Nanobody replacements at a charged site on a Fur family regulator

The target is a Fur family transcriptional regulator from Bacteroidaceae, and the sequence used may be a single domain of it. The site mixes acidic and basic side chains with a few leucines, spread over helices and adjoining loops. A binder has to cover the nonpolar surface while leaving the surrounding charges either paired or in water. The structures and binding effects described here are all computed, and none is measured.

Target sequence: MDKKACEEKLLSHQVRPTANRELVLRLIAESDRTVSLSDIETALETVDKSTISRILNLFLEHHLLHAIEDGSGSVKYELCGGKYEHSVQDMHPHFYCEQCHRTFCMQSVTIPPVEVPRGYVVNSVNYVLKGVCSDCAKKQHPAH

Starting nanobody (VHH): EVQLVESGGGLVQAGGSLRLSCVASGIVKKLSAAAWYRQPPGNERDWVATIFSDETIYADSVKGRFTVSRDNAKNTLYLQMNSLEPEDTATYYCWDLNDRIWGQGTLVTVSS

Predicted starting complex, target first:
């Protein structure tokens, strides 16, 4: 995501671009995986933790990010791929590996639909699988 | 597994130059977001620079003297250090966002 595309994305979600907001959004867009606040701190030393936290909360409020609670003890973040704030069909499962402690995005996997009682509005889904990732499973069961 | 290996450290006189390399080994992947840190002897680790996409940000103490570049074909990150000062003496580490790993470091010693 280049600088111009970042400014356009922030504006389209009613977020005023600032240098720090652009740095945080572009960093998250660069990652192949979900990121934690600690990851952002390590990459963006010029931005203090409280400023990063406020930016992440702003981005959640304006539907730029999802928060993922994978049981690892820290919250992870990823870009919303969705078109609209109400669409759960653009969400995907995440997989937490209990051996290597990484969280993987399963973008090609569809979350099974769940019927909810009438009158409920579903804004988001957090669907997390836990187990052993393919890399760690290969270490347990050497190749055939 | 992915490992980061720094190289290019050594002894150099003040005013000299060195170029450090950080090579990702193992399963091939891009160094898409990465940082250089340094740890002076007996001190805490200090941030030097971060590169992501086509942008690099630098600590004030190295701005104008150090340049980060990368070669995506070789999965290699470089740190060009010019106008070296004795205060630049440290072990230099690279860090990768995607795998959240540190290299083992390469020692740079700048003599007066």
């Amino acid at each position: 995501m280049d600088k111009k595309a970042c400014e356009e994305k922030l504006l389209s979600h009613q977020v005023r671009p600032t240098a720090n907001r652009e740095l945080v959004l572009r960093l998250i867009a660069e990652s192949d995986r979900t990121v934690s606040l600690s990851d952002i701190e390590t990459a963006l030393e010029t931005v203090d933790k409280s400023t990063i936290s406020r930016i992440l909360n702003l981005f959640l409020e304006h539907h730029l990010l999802h928060a993922i609670e994978d049981g690892s003890g820290s919250v992870k973040y990823e870009l919303c791929g969705g078109k609209y704030e109400h669409s759960v069909q653009d969400m995907h499962p995440h997989f937490y590996c209990e051996q290597c402690h990484r969280t993987f995005c399963m973008q090609s996997v569809t979350i099974p639909p769940v019927e909810v009682p009438r009158g409920y509005v579903v804004n988001s889904v957090n669907y997390v699988l836990k187990g052993v990732c393919s890399d760690c499973a290969k270490k347990q069961h050497p190749a055939h | 597994e992915v490992q980061l290996v720094e190289s290019g450290g050594g002894l150099v006189q003040a005013g000299g130059s060195l170029r450090l390399s950080c090579v990702a080994s193992g399963i091939v992947k891009k160094l898409s977001a990465a940082a250089w840190y340094r740890q002076p002897p007996g001190n805490e680790r200090d941030w030097v620079a971060t590169i992501f996409s086509d942008e690099t940000i630098y600590a004030d103490s190295v701005k104008g003297r150090f340049t980060v570049s990368r070669d995506n074909a070789k999965n290699t990150l470089y740190l060009q250090m010019n106008s070296l000062e004795p205060e630049d003496t440290a072990t230099y580490y690279c860090w990768d966002l995607n795998d959240r790993i540190w290299g083992q470091g390469t020692l740079v010693t700048v003599s007066s």

Residues are numbered sequentially along each chain, with no antibody numbering scheme. In the starting model, the binder's CDR2 lies against the target's L23, R26, L27 and E30, while CDR3 reaches target R33, D39 and R102. Binder framework residues Y37, W47 and W102 cover the stretch from target T42 to T46. Each step makes one replacement in the template, meaning the best design so far, and is compared with it.

1. D54W replaces a CDR2 aspartate that forms a salt bridge with target R26. The variant ranks about level with the template and is not kept. The tryptophan rests against target R26 and E30, while binder E55 also loses its salt bridge to R26. The broad ring surface may make up for the lost charge pairing.

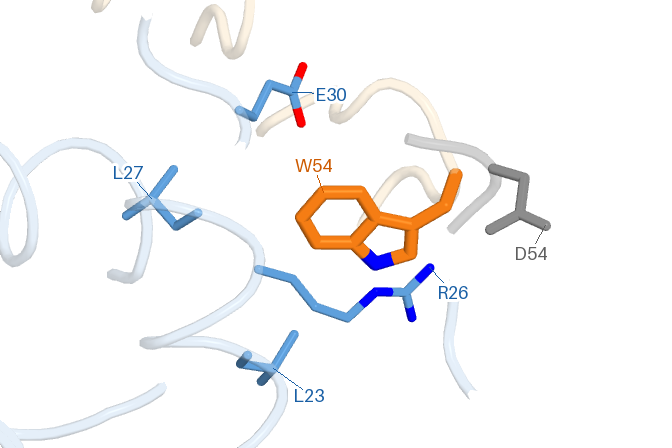
D54W near target L23, R26, L27 and E30, with the old side chain in gray, the new one in orange and target residues in blue. Here and below, any dashes link polar atoms that lie close in one sampled model; the description keeps to bonds found in a majority of the models.

2. R100W changes a CDR3 arginine that lies against target D39, forms a salt bridge with it and hydrogen bonds to the backbone of target T34. Predicted affinity falls sharply, so the template stands. The model finds no reliable placement for the variant. A plausible cause is that a wide, rigid indole cannot fit a polar space through which a flexible arginine can thread.

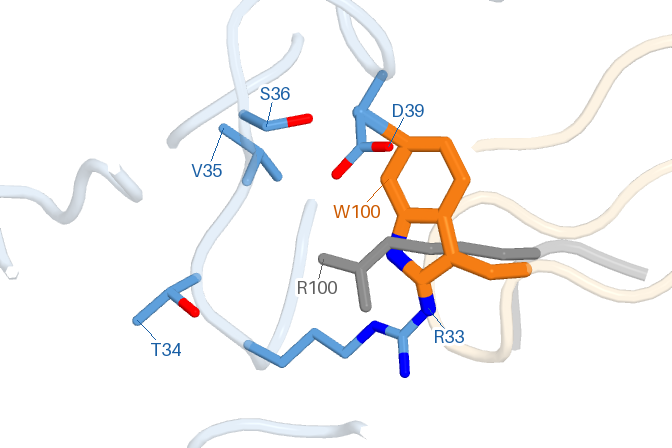
R100W beside target R33, T34, V35, S36 and D39.

3. R100Y puts tyrosine in place of the same arginine, the partner of target D39 and T34. This variant is a far poorer predicted binder and is set aside. Its position on the target is again uncertain. Although tyrosine offers a hydroxyl for hydrogen bonding, its ring probably meets the same problem of fit.

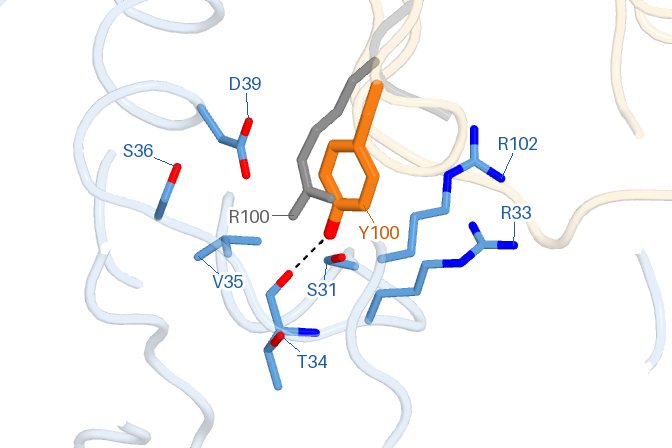
R100Y among target S31, R33, T34, V35, S36, D39 and R102.

4. T50A shortens a CDR2 threonine that sits against target A43 and hydrogen bonds to its backbone. The predicted effect is negative, and threonine is retained. Alanine only grazes A43, and new contacts from binder I57 to target L23 and T46 do not compensate. Threonine seems to supply both a hydroxyl and the right volume for this spot.

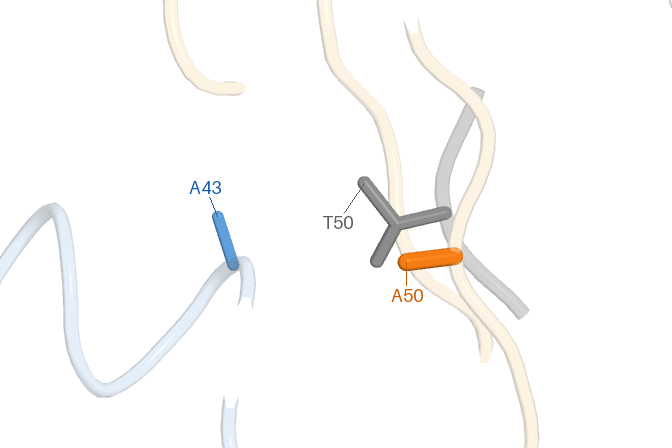
T50A next to target A43.

5. A35Y enlarges a CDR1 alanine that makes only marginal contact with target T42. By the model, the variant is much less likely to bind, and it is dropped. No dependable arrangement of the complex emerges. The alanine's light contact may not signal spare room, since a tyrosine here could crowd the target helix or the binder's own side chains.

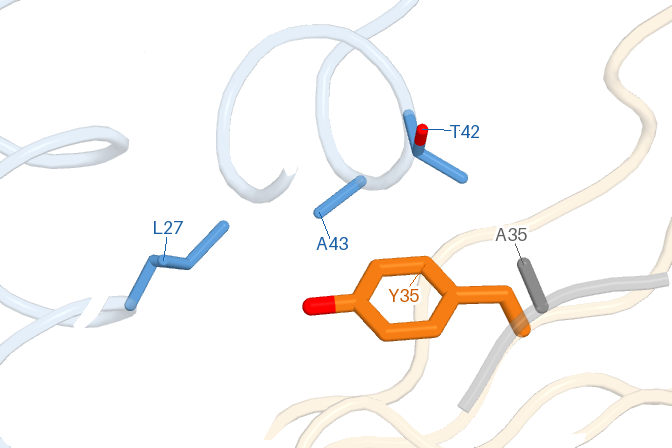
A35Y with target L27, T42 and A43.

6. F52I exchanges a CDR2 phenylalanine that spans target L23, R26, L27, E30 and L44. The variant ranks higher and becomes the template. Isoleucine keeps contact only with R26 and L27. Around target E30, binder S32 gains a hydrogen bond, while binder S53 trades its hydrogen bonds for simple contact. Binder R100 now also touches target R33. A compact nonpolar side chain may let the loops seat more comfortably, though the contacts alone do not explain the gain.

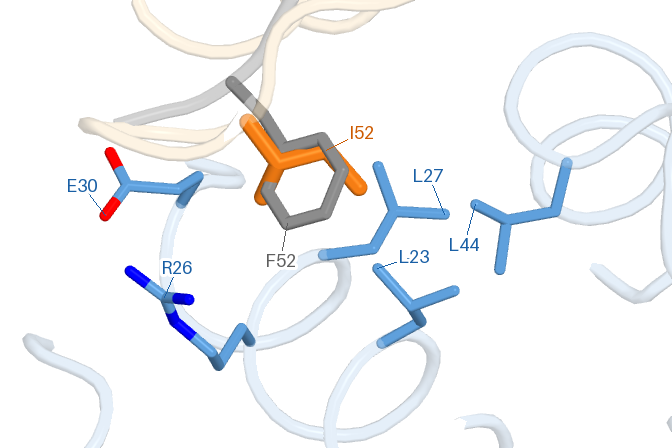
F52I against target L23, R26, L27, E30 and L44.

7. S32K replaces the CDR1 serine that now hydrogen bonds to target E30. Predicted affinity is essentially unchanged, and the template stays. Lysine lies along E30 without forming a salt bridge, and binder R100 moves off target R33. An opposite charge nearby apparently adds little when no ion pair forms.

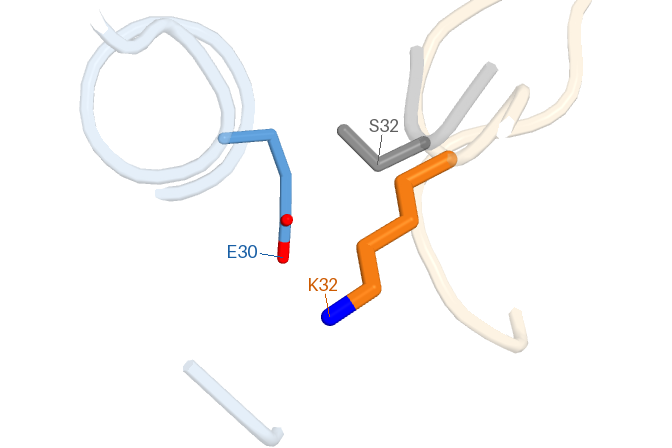
S32K beside target E30.

8. D99Y removes a CDR3 aspartate that forms a salt bridge with target R33. The predicted effect is neutral, so the replacement is not adopted. Tyrosine finds no consistent partner on the target. Binder L97 gains contact with target D39, while binder S32, T50 and S53 each lose an interaction. The salt bridge may be worth little, as is common for ion pairs exposed to water.

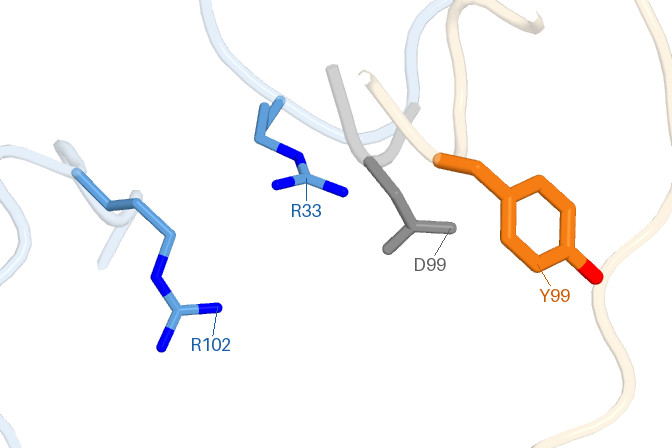
D99Y near target R33 and R102.

9. R100N returns to the CDR3 arginine, which in this template still engages target D39 and T34 but also presses against the like-charged target R33. The variant ranks about the same and is not carried forward. Asparagine only brushes R33 and D39. Binder L97 gains contact with D39, and binder D99 adds a salt bridge to target R102. Relief of the repulsion, together with these contacts, may offset the loss of arginine's bonds.

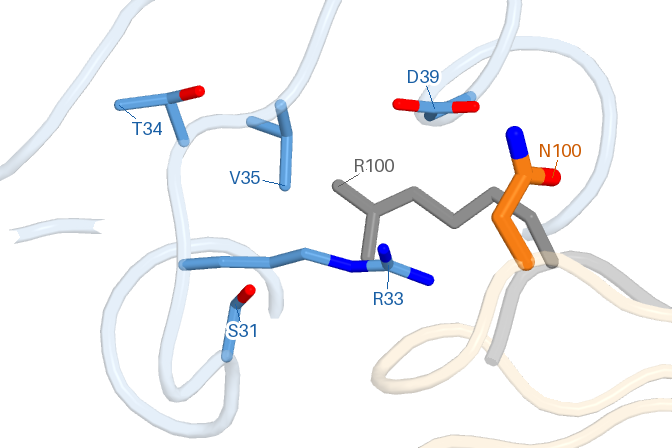
R100N with target S31, R33, T34, V35 and D39.

10. R100S places serine at that position, removing the arginine's bonds to target D39 and T34 and its close approach to target R33. Predicted affinity rises, and this variant is the new template, carrying F52I/R100S. The serine hydrogen bonds to D39. Binder L97 and D99 gain the same contacts as in step 9, while binder N98 loses its packing against target D32. Since asparagine also removes the positive charge, serine's advantage probably comes from its small size and its direct bond to D39.

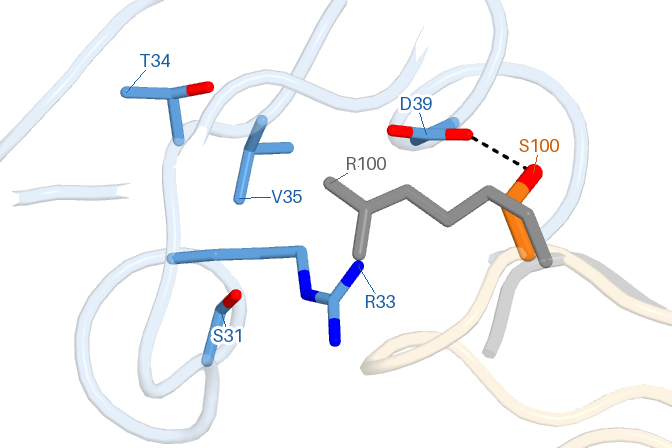
R100S with target S31, R33, T34, V35 and D39.

11. K29R changes a CDR1 lysine that, in the current template, forms a salt bridge with target D32. The variant is neither a better nor a poorer predicted binder, and lysine stays. Arginine preserves the salt bridge but brings its charge close to target R33, and binder A33 loses contact with target E30. Either basic residue seems able to serve D32.

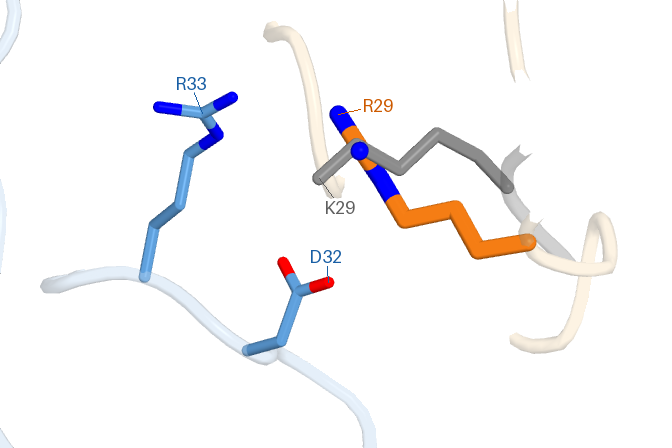
K29R near target D32 and R33.

12. S32K is applied to the newer template, where the binder's serine still hydrogen bonds to target E30. The ranking hardly moves, leaving the template as it is. As in step 7, lysine rests on E30 without pairing with its charge. That contact and the serine's hydrogen bond appear to be of similar value.

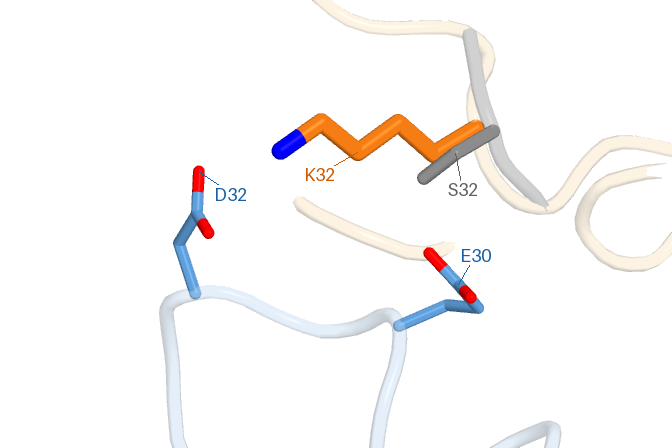
S32K alongside target E30 and D32.

13. I52D puts aspartate in place of the CDR2 isoleucine that contacts target R26 and L27. The predicted effect is strongly negative, and isoleucine is kept. The model cannot settle on a binding position. Although R26 offers a positive charge, a carboxylate would probably have to shed water beside L27 and close to the acidic target E30. Together with step 6, this suggests that the position needs a nonpolar side chain.

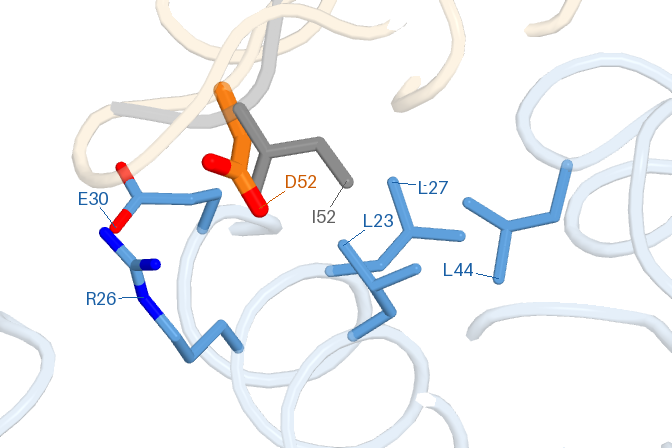
I52D, laid onto the earlier design's pose, with target L23, R26, L27, E30 and L44.

14. D99Y is made on the current template, in which the CDR3 aspartate forms salt bridges with both target R33 and R102. By the model, the variant is about as likely to bind, and it is not retained. Tyrosine now leans on R102. Binder N98 regains packing against target D32, while binder K29 loses its salt bridge to that residue and binder A33 leaves target E30. As in step 8, the charge at position 99 appears dispensable.

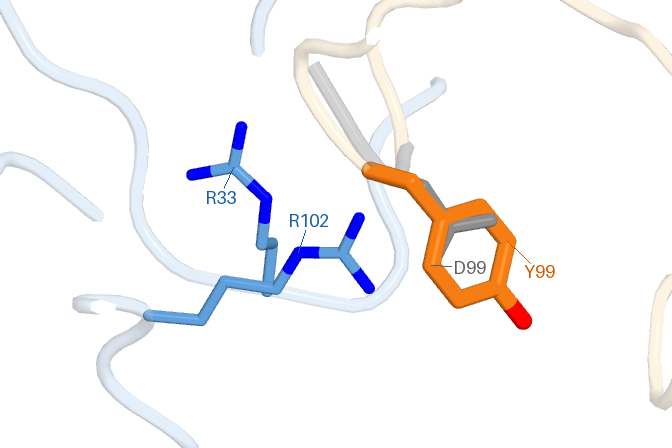
D99Y next to target R33 and R102.

15. I57L alters a CDR2 isoleucine that lies at the fringe of target A43, L44 and T46. Predicted affinity holds steady, and the template is unchanged. Leucine reaches target L23, and binder S32 gains packing against target E30. The added nonpolar contact may be too peripheral to matter.

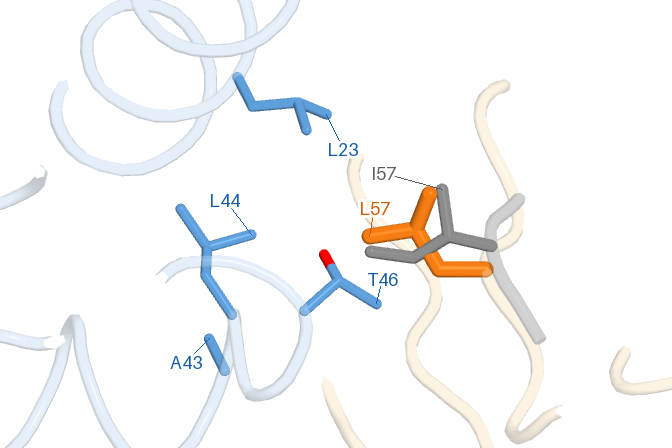
I57L near target L23, A43, L44 and T46.

16. T50W substitutes tryptophan for the CDR2 threonine that touches target A43 and bonds to its backbone. The variant ranks far lower and is discarded. It yields no trustworthy model of the complex. The indole is probably too large for this close approach to the helix, and it lacks threonine's hydroxyl. Taken with step 4, the result points to a narrow tolerance at position 50.

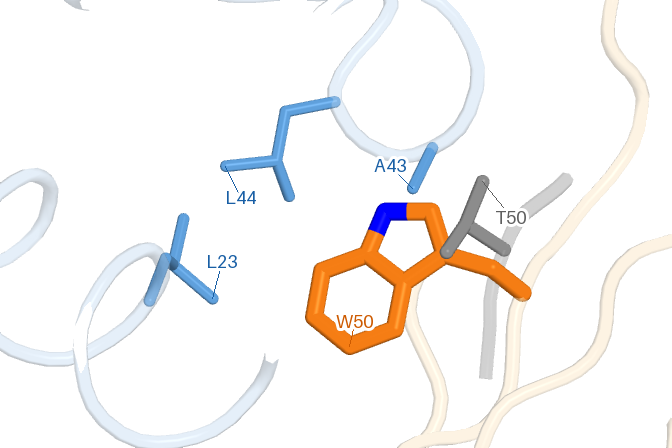
T50W with target L23, A43 and L44.

17. I27V trims a CDR1 isoleucine that makes slight contact with target D135. The predicted effect is negligible, and isoleucine remains. Valine has no persistent contact with the target, which suggests that this position contributes little to the interface.

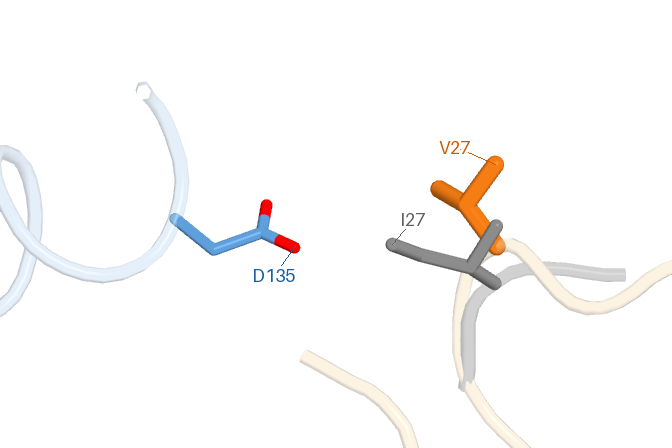
I27V near target D135.

The best design overall is F52I/R100S, from step 10. It ranks far higher than the starting nanobody, although its predicted interface carries only moderate confidence.

Final nanobody: EVQLVESGGGLVQAGGSLRLSCVASGIVKKLSAAAWYRQPPGNERDWVATIISDETIYADSVKGRFTVSRDNAKNTLYLQMNSLEPEDTATYYCWDLNDSIWGQGTLVTVSS

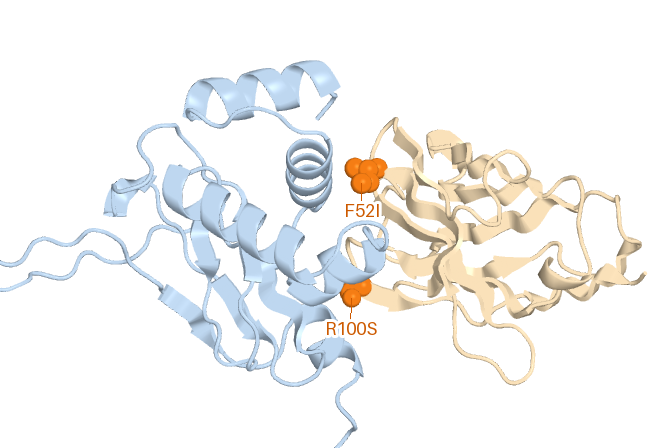
The final complex, with the target in pale blue, the binder in pale orange and the side chains that differ from the start as orange spheres.

For this target, the predictions favor close fit at binder positions 50, 52 and 100. Position 50 suits threonine, which bonds to the backbone of target A43. Position 52 needs a nonpolar side chain against target R26 and L27, with isoleucine preferred to phenylalanine. Position 100 does best with a small hydrogen bond donor, serine, facing target D39 and keeping positive charge away from target R33. Binder Y37, W47, W95, L97, N98 and W102 also contact the target in the final model, and binder E1 and E55 form salt bridges, but none of these is tested by replacement.

Binder positions 27, 29, 32, 54, 57 and 99 accept the replacements tried with no predicted gain or loss, even where a salt bridge disappears. The predictions argue against aromatic rings at binder positions 35, 50 and 100, against alanine at 50, and against a negative charge at 52.